Interviewer: The target is a PfkB family carbohydrate kinase from Ligilactobacillus, with this sequence: MATKREQEILALIKQDSLITQAQLAEKTGTTRSNIGSHISNLIKEGLIVGRGYVFPAENEVTVIGAVNLDVLGAAKAQVSTTGSTPGRVYSFIGGMGRNIATNLDNLGLKTKLITVYGNDTNGDLFQAEAQNNELDLSDALRVERPTATYVYLNDVDGRRINCSHGAVNVSVSMSMV

The starting design is a 63-residue minibinder: MRRVIVVDPDDNIYVYEQIESNDEIADKLEELLERFERRGSSARTEEFIEILEAGIEWLRRNR

Structure prediction before any mutation:
């Protein structure tokens, strides 16, 4: 249990982690020896780690889950088997694992994502985006396969037809295209 | 506080709190791995197995 004096000292250390025992003694109106005793008690109670003012570890989250590229084609006409069908194409990085990790990182948590992504252009795009957000990929697997990609085709009536390929044994199913 | 979050191919979310040791979490993830190995092969399942194996290895290394 931290005394009132020890709580005061802890607050000053949190405010200035480089504060010296002499400065603590001055600010609290006590001796350096007394400050040393209080710091020892704070260490014993686990309120600080050591005399070097080691900070507690930040809140950390490790997410184990997938990343993929999502490609959405929105057809403006009946899908043609003999030529191109007009429409719009949208692409974005997705995957529920990646989405959760990115959101946690955006909330300010130190976030690691353990995933699999390809050694390809889409993998480079994902890596660059993660680096910009400071998302930790140091334990992710970068593989010699395409980054998982899911292609969705919405026909003129809004029906969705899916196709995928990816970094690992991707099953490509073009059953409706 | 540290957490481990696993997202499976069906978008189910598993949350493990850092009260457990990394080895204890890894043991639970190995049980999950066996379940998905029995499920049969789809590309999403095989990718998840590889991802989960990487996560388990990380936990075992970072006790």
């Amino acid at each position: 249990m931290a005394t009132k004096r020890e709580q005061e000292i802890l607050a000053l250390i949190k405010q200035d982690s480089l504060i010296t025992q002499a400065q603590l003694a001055e600010k609290t109106g006590t001796t350096r020896s007394n400050i040393g005793s209080h710091i020892s008690n704070l260490i014993k109670e686990g309120l600080i780690v050591g005399r070097g003012y080691v900070f507690p570890a930040e809140n950390e989250v490790t997410v184990i889950g997938a990343v993929n590229l999502d490609v959405l084609g929105a057809a403006k006409a009946q899908v043609s088997t003999t030529g191109s069908t007009p429409g719009r194409v949208y692409s974005f990085i997705g995957g529920m694992g990646r989405n959760i990790a990115t959101n946690l990182d955006n909330l300010g948590l130190k976030t690691k994502l353990i995933t699999v992504y390809g050694n390809d252009t889409n993998g480079d795009l994902f890596q660059a985006e993660a680096q910009n957000n400071e998302l930790d990929l140091s334990d992710a697997l970068r593989v010699e396969r395409p980054t998982a990609t899911y292609v969705y085709l919405n026909d003129v009536d809004g029906r969705r037809i899916n196709c995928s390929h990816g970094a690992v044994n991707v099953s490509v199913s073009m059953s409706m295209v | 506080m540290r957490r481990v979050i696993v997202v499976d191919p069906d978008d189910n979310i598993y949350v493990y709190e850092q009260i457990e040791s990394n080895d204890e979490i890894a043991d639970k993830l190995e049980e999950l791995l066996e379940r998905f190995e029995r499920r049969g092969s789809s590309a999403r399942t095989e990718e998840f197995i590889e991802i989960l194996e990487a996560g388990i290895e990380w936990l075992r290394r970072n006790r």

Designer: All structures and binding outcomes here are computed predictions, with no experiments behind them.

Interviewer: The first candidate carries R44→S and L52→F in the binder's second helix. R44 rests against target Y150, and L52 grazes target I64. Does the pair hurt or help binding?

Designer: Neither, in the prediction, so the start remains the working design. S44 has no lasting contact, while binder F52 and F48 now lean on target I64 and A66, respectively. Binder E50 loses its contact with target V116. The gains and losses may offset each other.

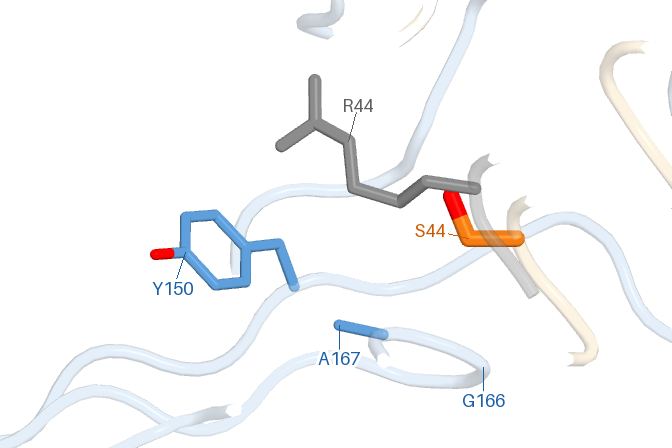
R44→S near target Y150, G166 and A167, with the old side chain gray, the new one orange and target residues blue. Throughout, dashed lines are the polar contacts of just the one model drawn; only those that persist from model to model count as bonds in the text.

Interviewer: V6, in the binder's first strand, lies against target I64. Does V6→R gain or lose affinity?

Designer: It loses a great deal of predicted affinity, and valine stays. No reliable bound arrangement emerges, so there are no new contacts to read. A long, charged side chain probably fits poorly against hydrophobic I64, just where the neighbouring binder residues pair their backbone with the target's strand.

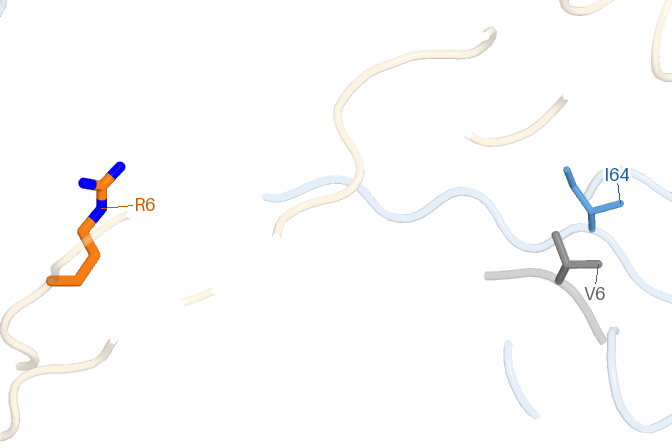
V6→R beside target I64, with the variant laid onto the earlier design's pose.

Interviewer: E46, in the binder's second helix, hydrogen-bonds to target N169. Say we make E46→L: gain, loss or no real change?

Designer: No real change is predicted, and E46 stays. Leucine cannot form that bond and finds no stable partner. The bond seems to be worth little, perhaps because water competes for it.

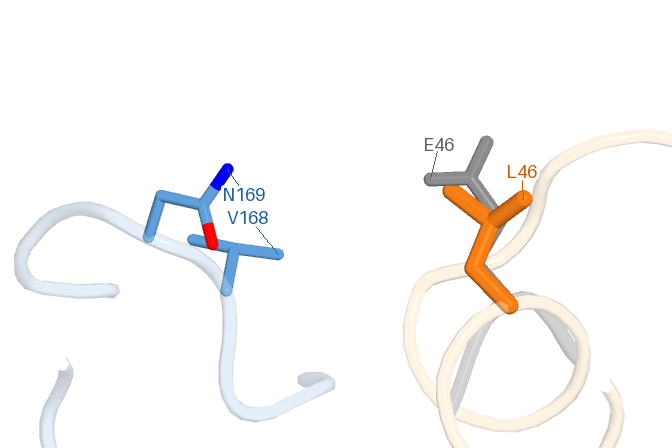
E46→L near target V168 and N169.

Interviewer: Next, R44→W with I51→V. Binder R44 touches target Y150, while I51, on the same helix, nestles against target I64, G65, A66, T115 and V116. Good idea or bad for binding?

Designer: Bad idea; predicted binding drops, and neither mutation is kept. W44 touches target N68 as well as Y150, and binder V7 reaches target I100. But V51 loses target A66, and binder E50 loses target V116. Shortening so enclosed an isoleucine could leave a gap, though the tryptophan might also be responsible.

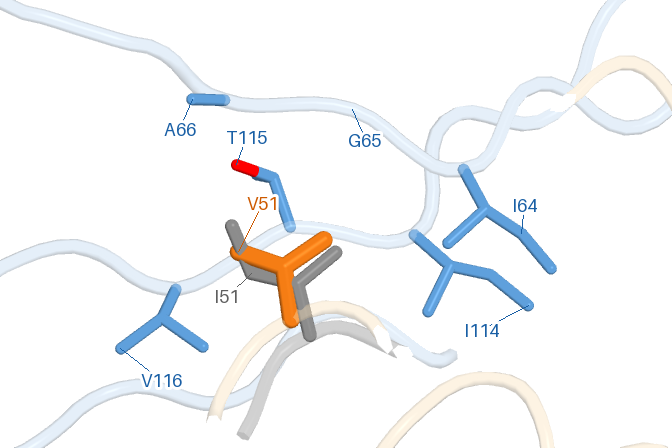
I51→V among target I64, G65, A66, T115 and V116.

Interviewer: Binder E47, also in the second helix, sits against target V168. Any binding benefit from E47→L?

Designer: Yes, a predicted benefit, and L47 enters the working design. It settles against target V116 instead, a strand residue that binder I51 also touches. Leucine probably extends that hydrophobic patch while avoiding the cost of partly burying a charge.

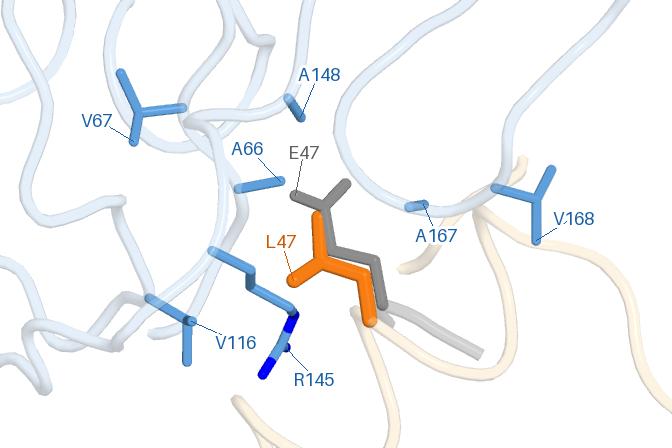
E47→L with target A66, V116, R145, A148 and V168.

Interviewer: In the binder's second strand, I13 meets I100 on a target helix. Does I13→F hurt or help?

Designer: Neither, as modelled, so I13 stays. The ring reaches target M96 as well as I100, but covering more hydrophobic surface here apparently adds little.

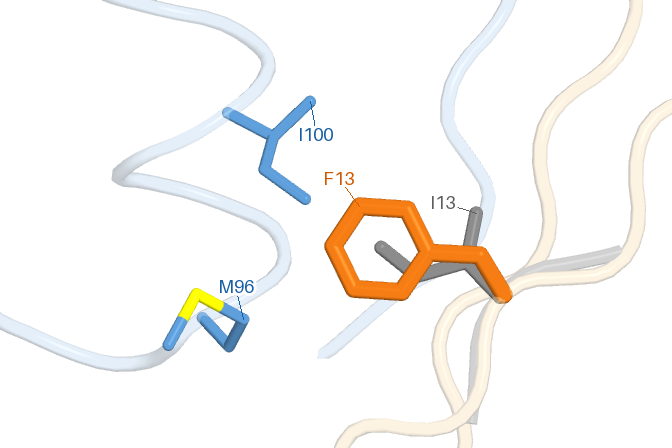
I13→F beside target M96 and I100.

Interviewer: Back to binder R44, against target Y150. Does R44→T alone gain or lose affinity compared with the working design?

Designer: Neither; predicted affinity is conserved, and R44 remains. The shorter threonine only brushes Y150, which suggests that arginine's contact with that ring is dispensable.

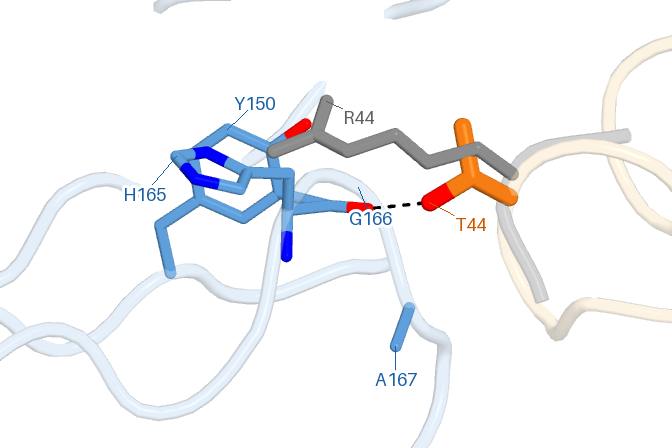
R44→T near target Y150, H165, G166 and A167.

Interviewer: Suppose the binder carries R3→I and R44→P. R3, in the first strand, makes backbone hydrogen bonds with target E60 and T62, and R44 meets target Y150. Gain, loss or no real change?

Designer: No real change in computed binding, and neither is adopted. I3 keeps the backbone bonds, which need no particular side chain, while P44 hardly reaches Y150. Proline may be tolerated because it sits near the beginning of the helix.

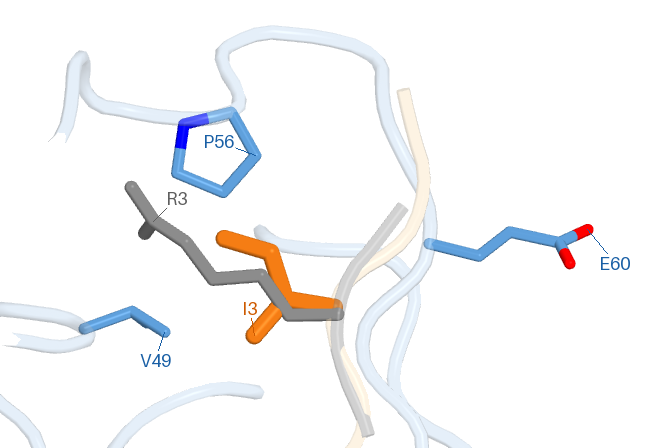
R3→I near target V49, P56 and E60, with the old binder laid onto the new pose.

Interviewer: A54, in the binder's second helix, touches target L141. Is A54→I a good or bad idea?

Designer: Neither, really. Predicted binding holds steady, and alanine stays. Isoleucine keeps L141 and adds target I114, so there seems to be room for it, with no clear reward.

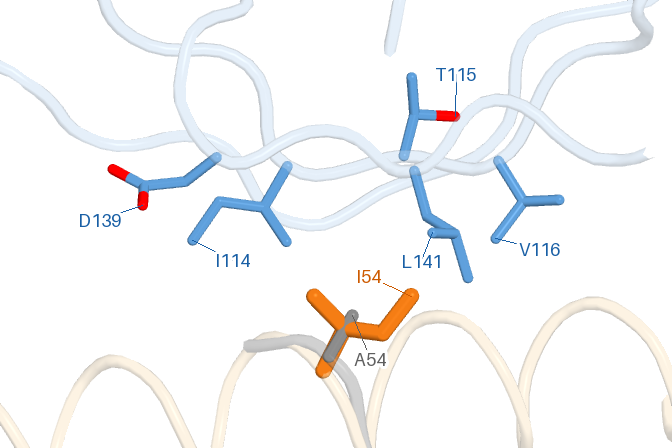
A54→I with target I114, D139 and L141.

Interviewer: In the working design, A43 lies early in the second helix, against target V168. Any benefit from A43→I?

Designer: No benefit and no harm are predicted, so A43 remains. Isoleucine gives up V168 and only skims target S164. This contact with a target loop probably contributes little.

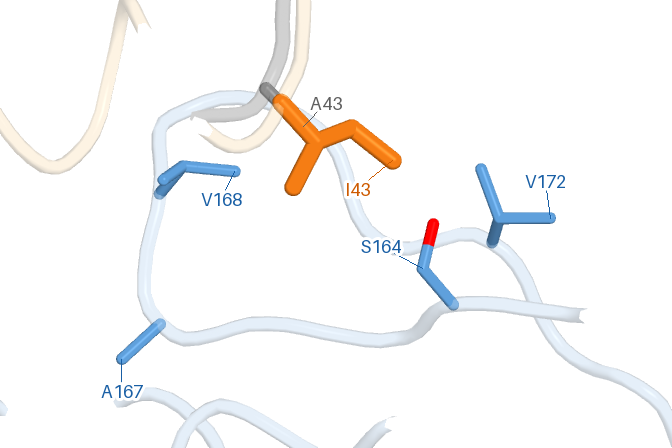
A43→I near target S164, A167, V168 and V172.

Interviewer: Binder L52 has just a glancing contact with target I64. Does L52→I hurt or help?

Designer: Neither, by prediction, and leucine stays. Isoleucine touches I64 just as lightly, and binder E50 slips off target V116. With phenylalanine also tolerated in the earlier pair, position 52 looks peripheral.

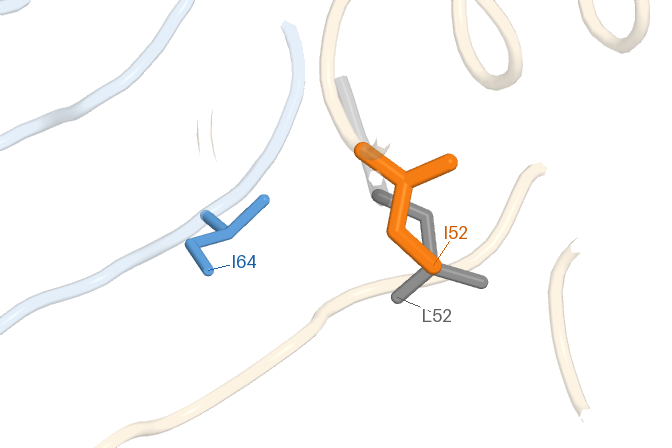
L52→I beside target I64.

Interviewer: V4, in the working design's first strand, rests on target I64. Does V4→I gain or lose affinity?

Designer: It gains predicted affinity, and I4 is carried forward. Yet isoleucine makes only faint contact with target T62 and I64, so the contacts don't explain the gain. The extra carbon might improve the binder's own packing and steady the strand, but that is conjecture.

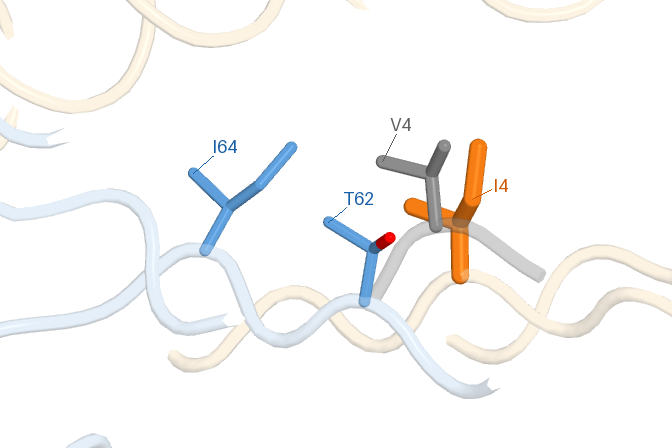
V4→I near target T62 and I64.

Interviewer: Say we put A54→F into the binder, where alanine meets target L141. Gain, loss or no real change?

Designer: A predicted loss, so A54 stays. The ring contacts target I114, D139, A140 and L141, and binder V7 picks up target I100, but binder L47 comes away from target V116. Since isoleucine is tolerated here, the larger, rigid ring may exceed the available space and shift the helix. More contacts need not mean a better fit.

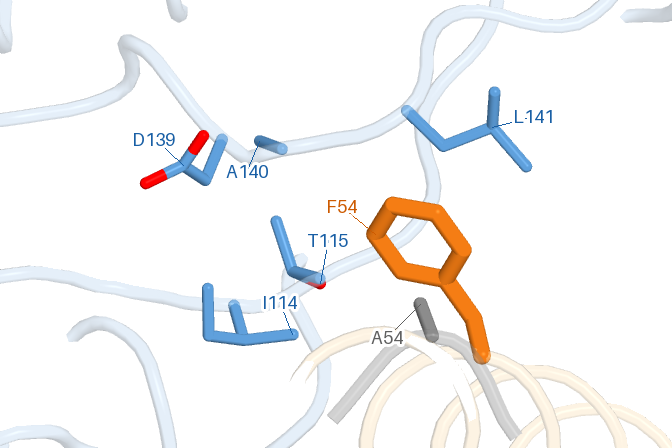
A54→F among target I114, D139, A140 and L141.

Interviewer: Now R3→T with G55→A. Binder R3 pairs through its backbone with target E60 and T62, and G55, in the binder's second helix, grazes target I114 and I64. Good idea or bad?

Designer: Neither; modelled binding holds steady, and the working design is unchanged. T3 keeps the pairing, and A55 sits more snugly on both isoleucines. Binder M1 gains a backbone bond to target E58, while binder I5 and A54 lose target V63 and L141, respectively. It looks like an even trade.

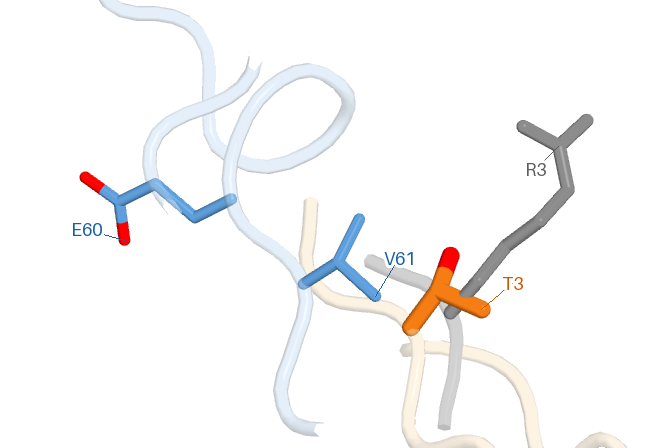
R3→T beside target E60 and V61.

Interviewer: E37, in the binder's first helix, has no persistent contact with the target. Any benefit from E37→Q?

Designer: No predicted benefit, no harm, and E37 stays. Glutamine finds no partner either, so this charge probably matters little to the interface.

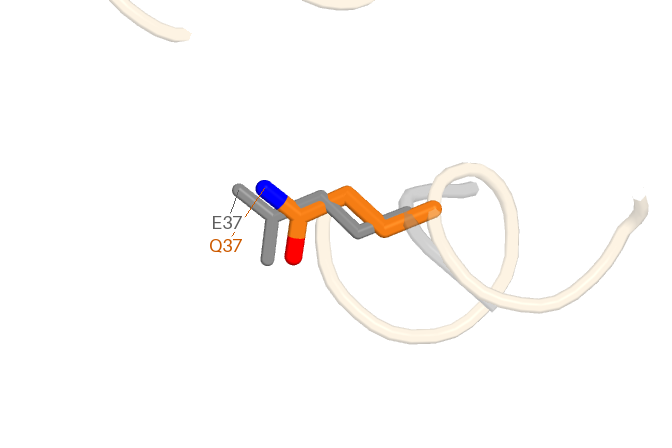
E37→Q, with no target residue close enough to be drawn.

Interviewer: What about E37→Q together with D11→G? D11, in the binder's second strand, lies against target M96. Does the combination hurt or help?

Designer: Neither, as computed, and the pair is left behind. G11 scarcely touches M96, and Q37 still has no partner. Binder M1 gains a backbone bond to target E58, and binder V7 reaches target I100. Either these compensate or the aspartate contributes little.

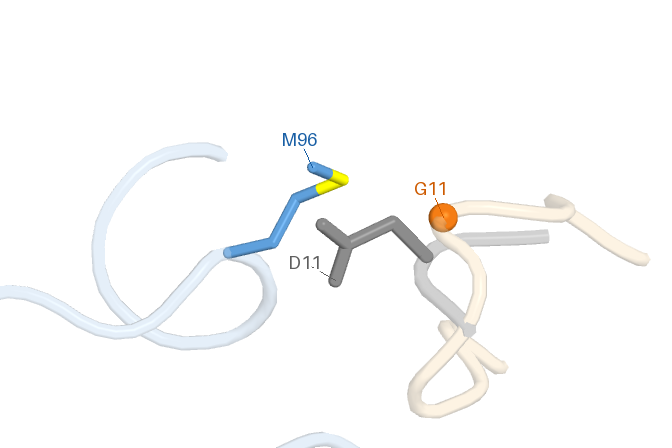
D11→G beside target M96.

Interviewer: Take M1→S with Q18→D. Binder M1 opens the first strand and lightly brushes target A57 through E60, while Q18 sits in a binder loop without a regular target contact. Is affinity gained or lost?

Designer: Gained, in the prediction, and both join the working design. S1 hydrogen-bonds to target N59 and pairs its backbone with target E60. D18 makes no lasting contact, and binder I5 loses target V63. Serine may secure the strand's end, but aspartate could act through charge or loop shape, so neither gets sole credit.

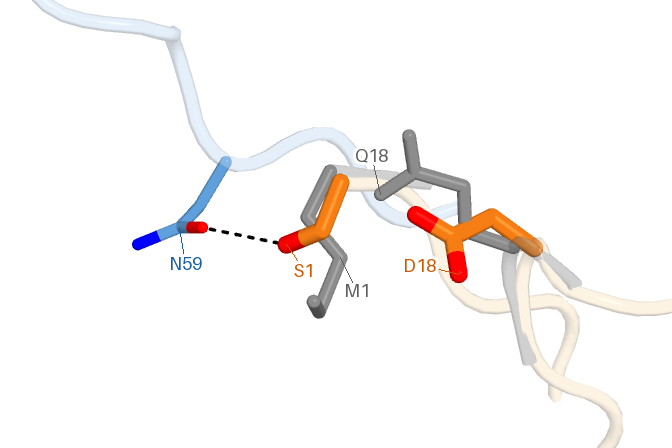
M1→S and Q18→D, with target N59.

Interviewer: Say we introduce R3→H, at the binder position whose backbone bonds to target E60 and T62. Gain, loss or no real change?

Designer: No real change is expected, and R3 stays. Histidine preserves those bonds and leans on target F55, while binder L47 adds target V168. As with isoleucine and threonine, the backbone seems to be what counts here.

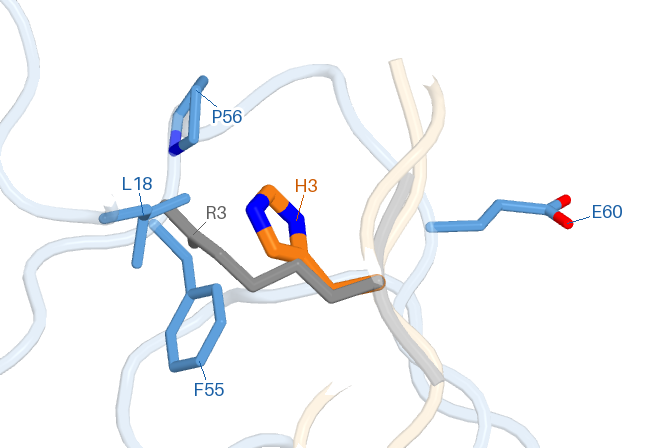
R3→H near target L18, F55, P56 and E60, with the old binder laid onto the new pose.

Interviewer: Which design comes out best overall?

Designer: The one carrying M1→S, V4→I, Q18→D and E47→L. Its predicted binding is far better than the start's, and its interface is modelled with confidence. Its sequence is: SRRIIVVDPDDNIYVYEDIESNDEIADKLEELLERFERRGSSARTELFIEILEAGIEWLRRNR

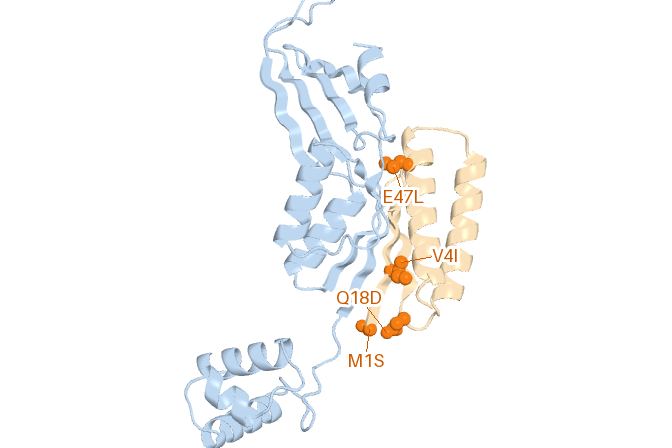
The whole final complex, with the target pale blue, the binder pale orange and side chains that differ from the start as orange spheres.

Interviewer: So what does this target want from a binder?

Designer: The predictions favor a first strand that pairs its backbone with target E60, T62 and I64 and carries hydrophobic side chains at positions 4 to 7. Binder I5 meets target V61, binder V6 meets target I64, and binder V7 meets target M96 and G97. Isoleucine is preferred to valine at binder position 4, and S1 and D18 are favored as a pair.

They also favor an aliphatic face on the second helix, with binder L47 on target V116, binder I51 spanning target I64 to A66, T115 and V116, and a modest side chain at 54 facing target L141. Around it, binder E50 and R61 form salt bridges with target R145 and D139, respectively, and binder W58 lies across target T62, K112 and I114 while hydrogen-bonding to D139. Those three binder residues are never varied, so their value is inferred from contacts alone.

Binder positions 3, 13, 37, 43, 44, 46 and 52 accept substitutions with little predicted effect. What the predictions discourage is arginine at 6, glutamate at 47, phenylalanine at 54, and valine at 51 combined with tryptophan at 44. The likely lesson is to keep charge off the hydrophobic patch and match each side chain to the space available.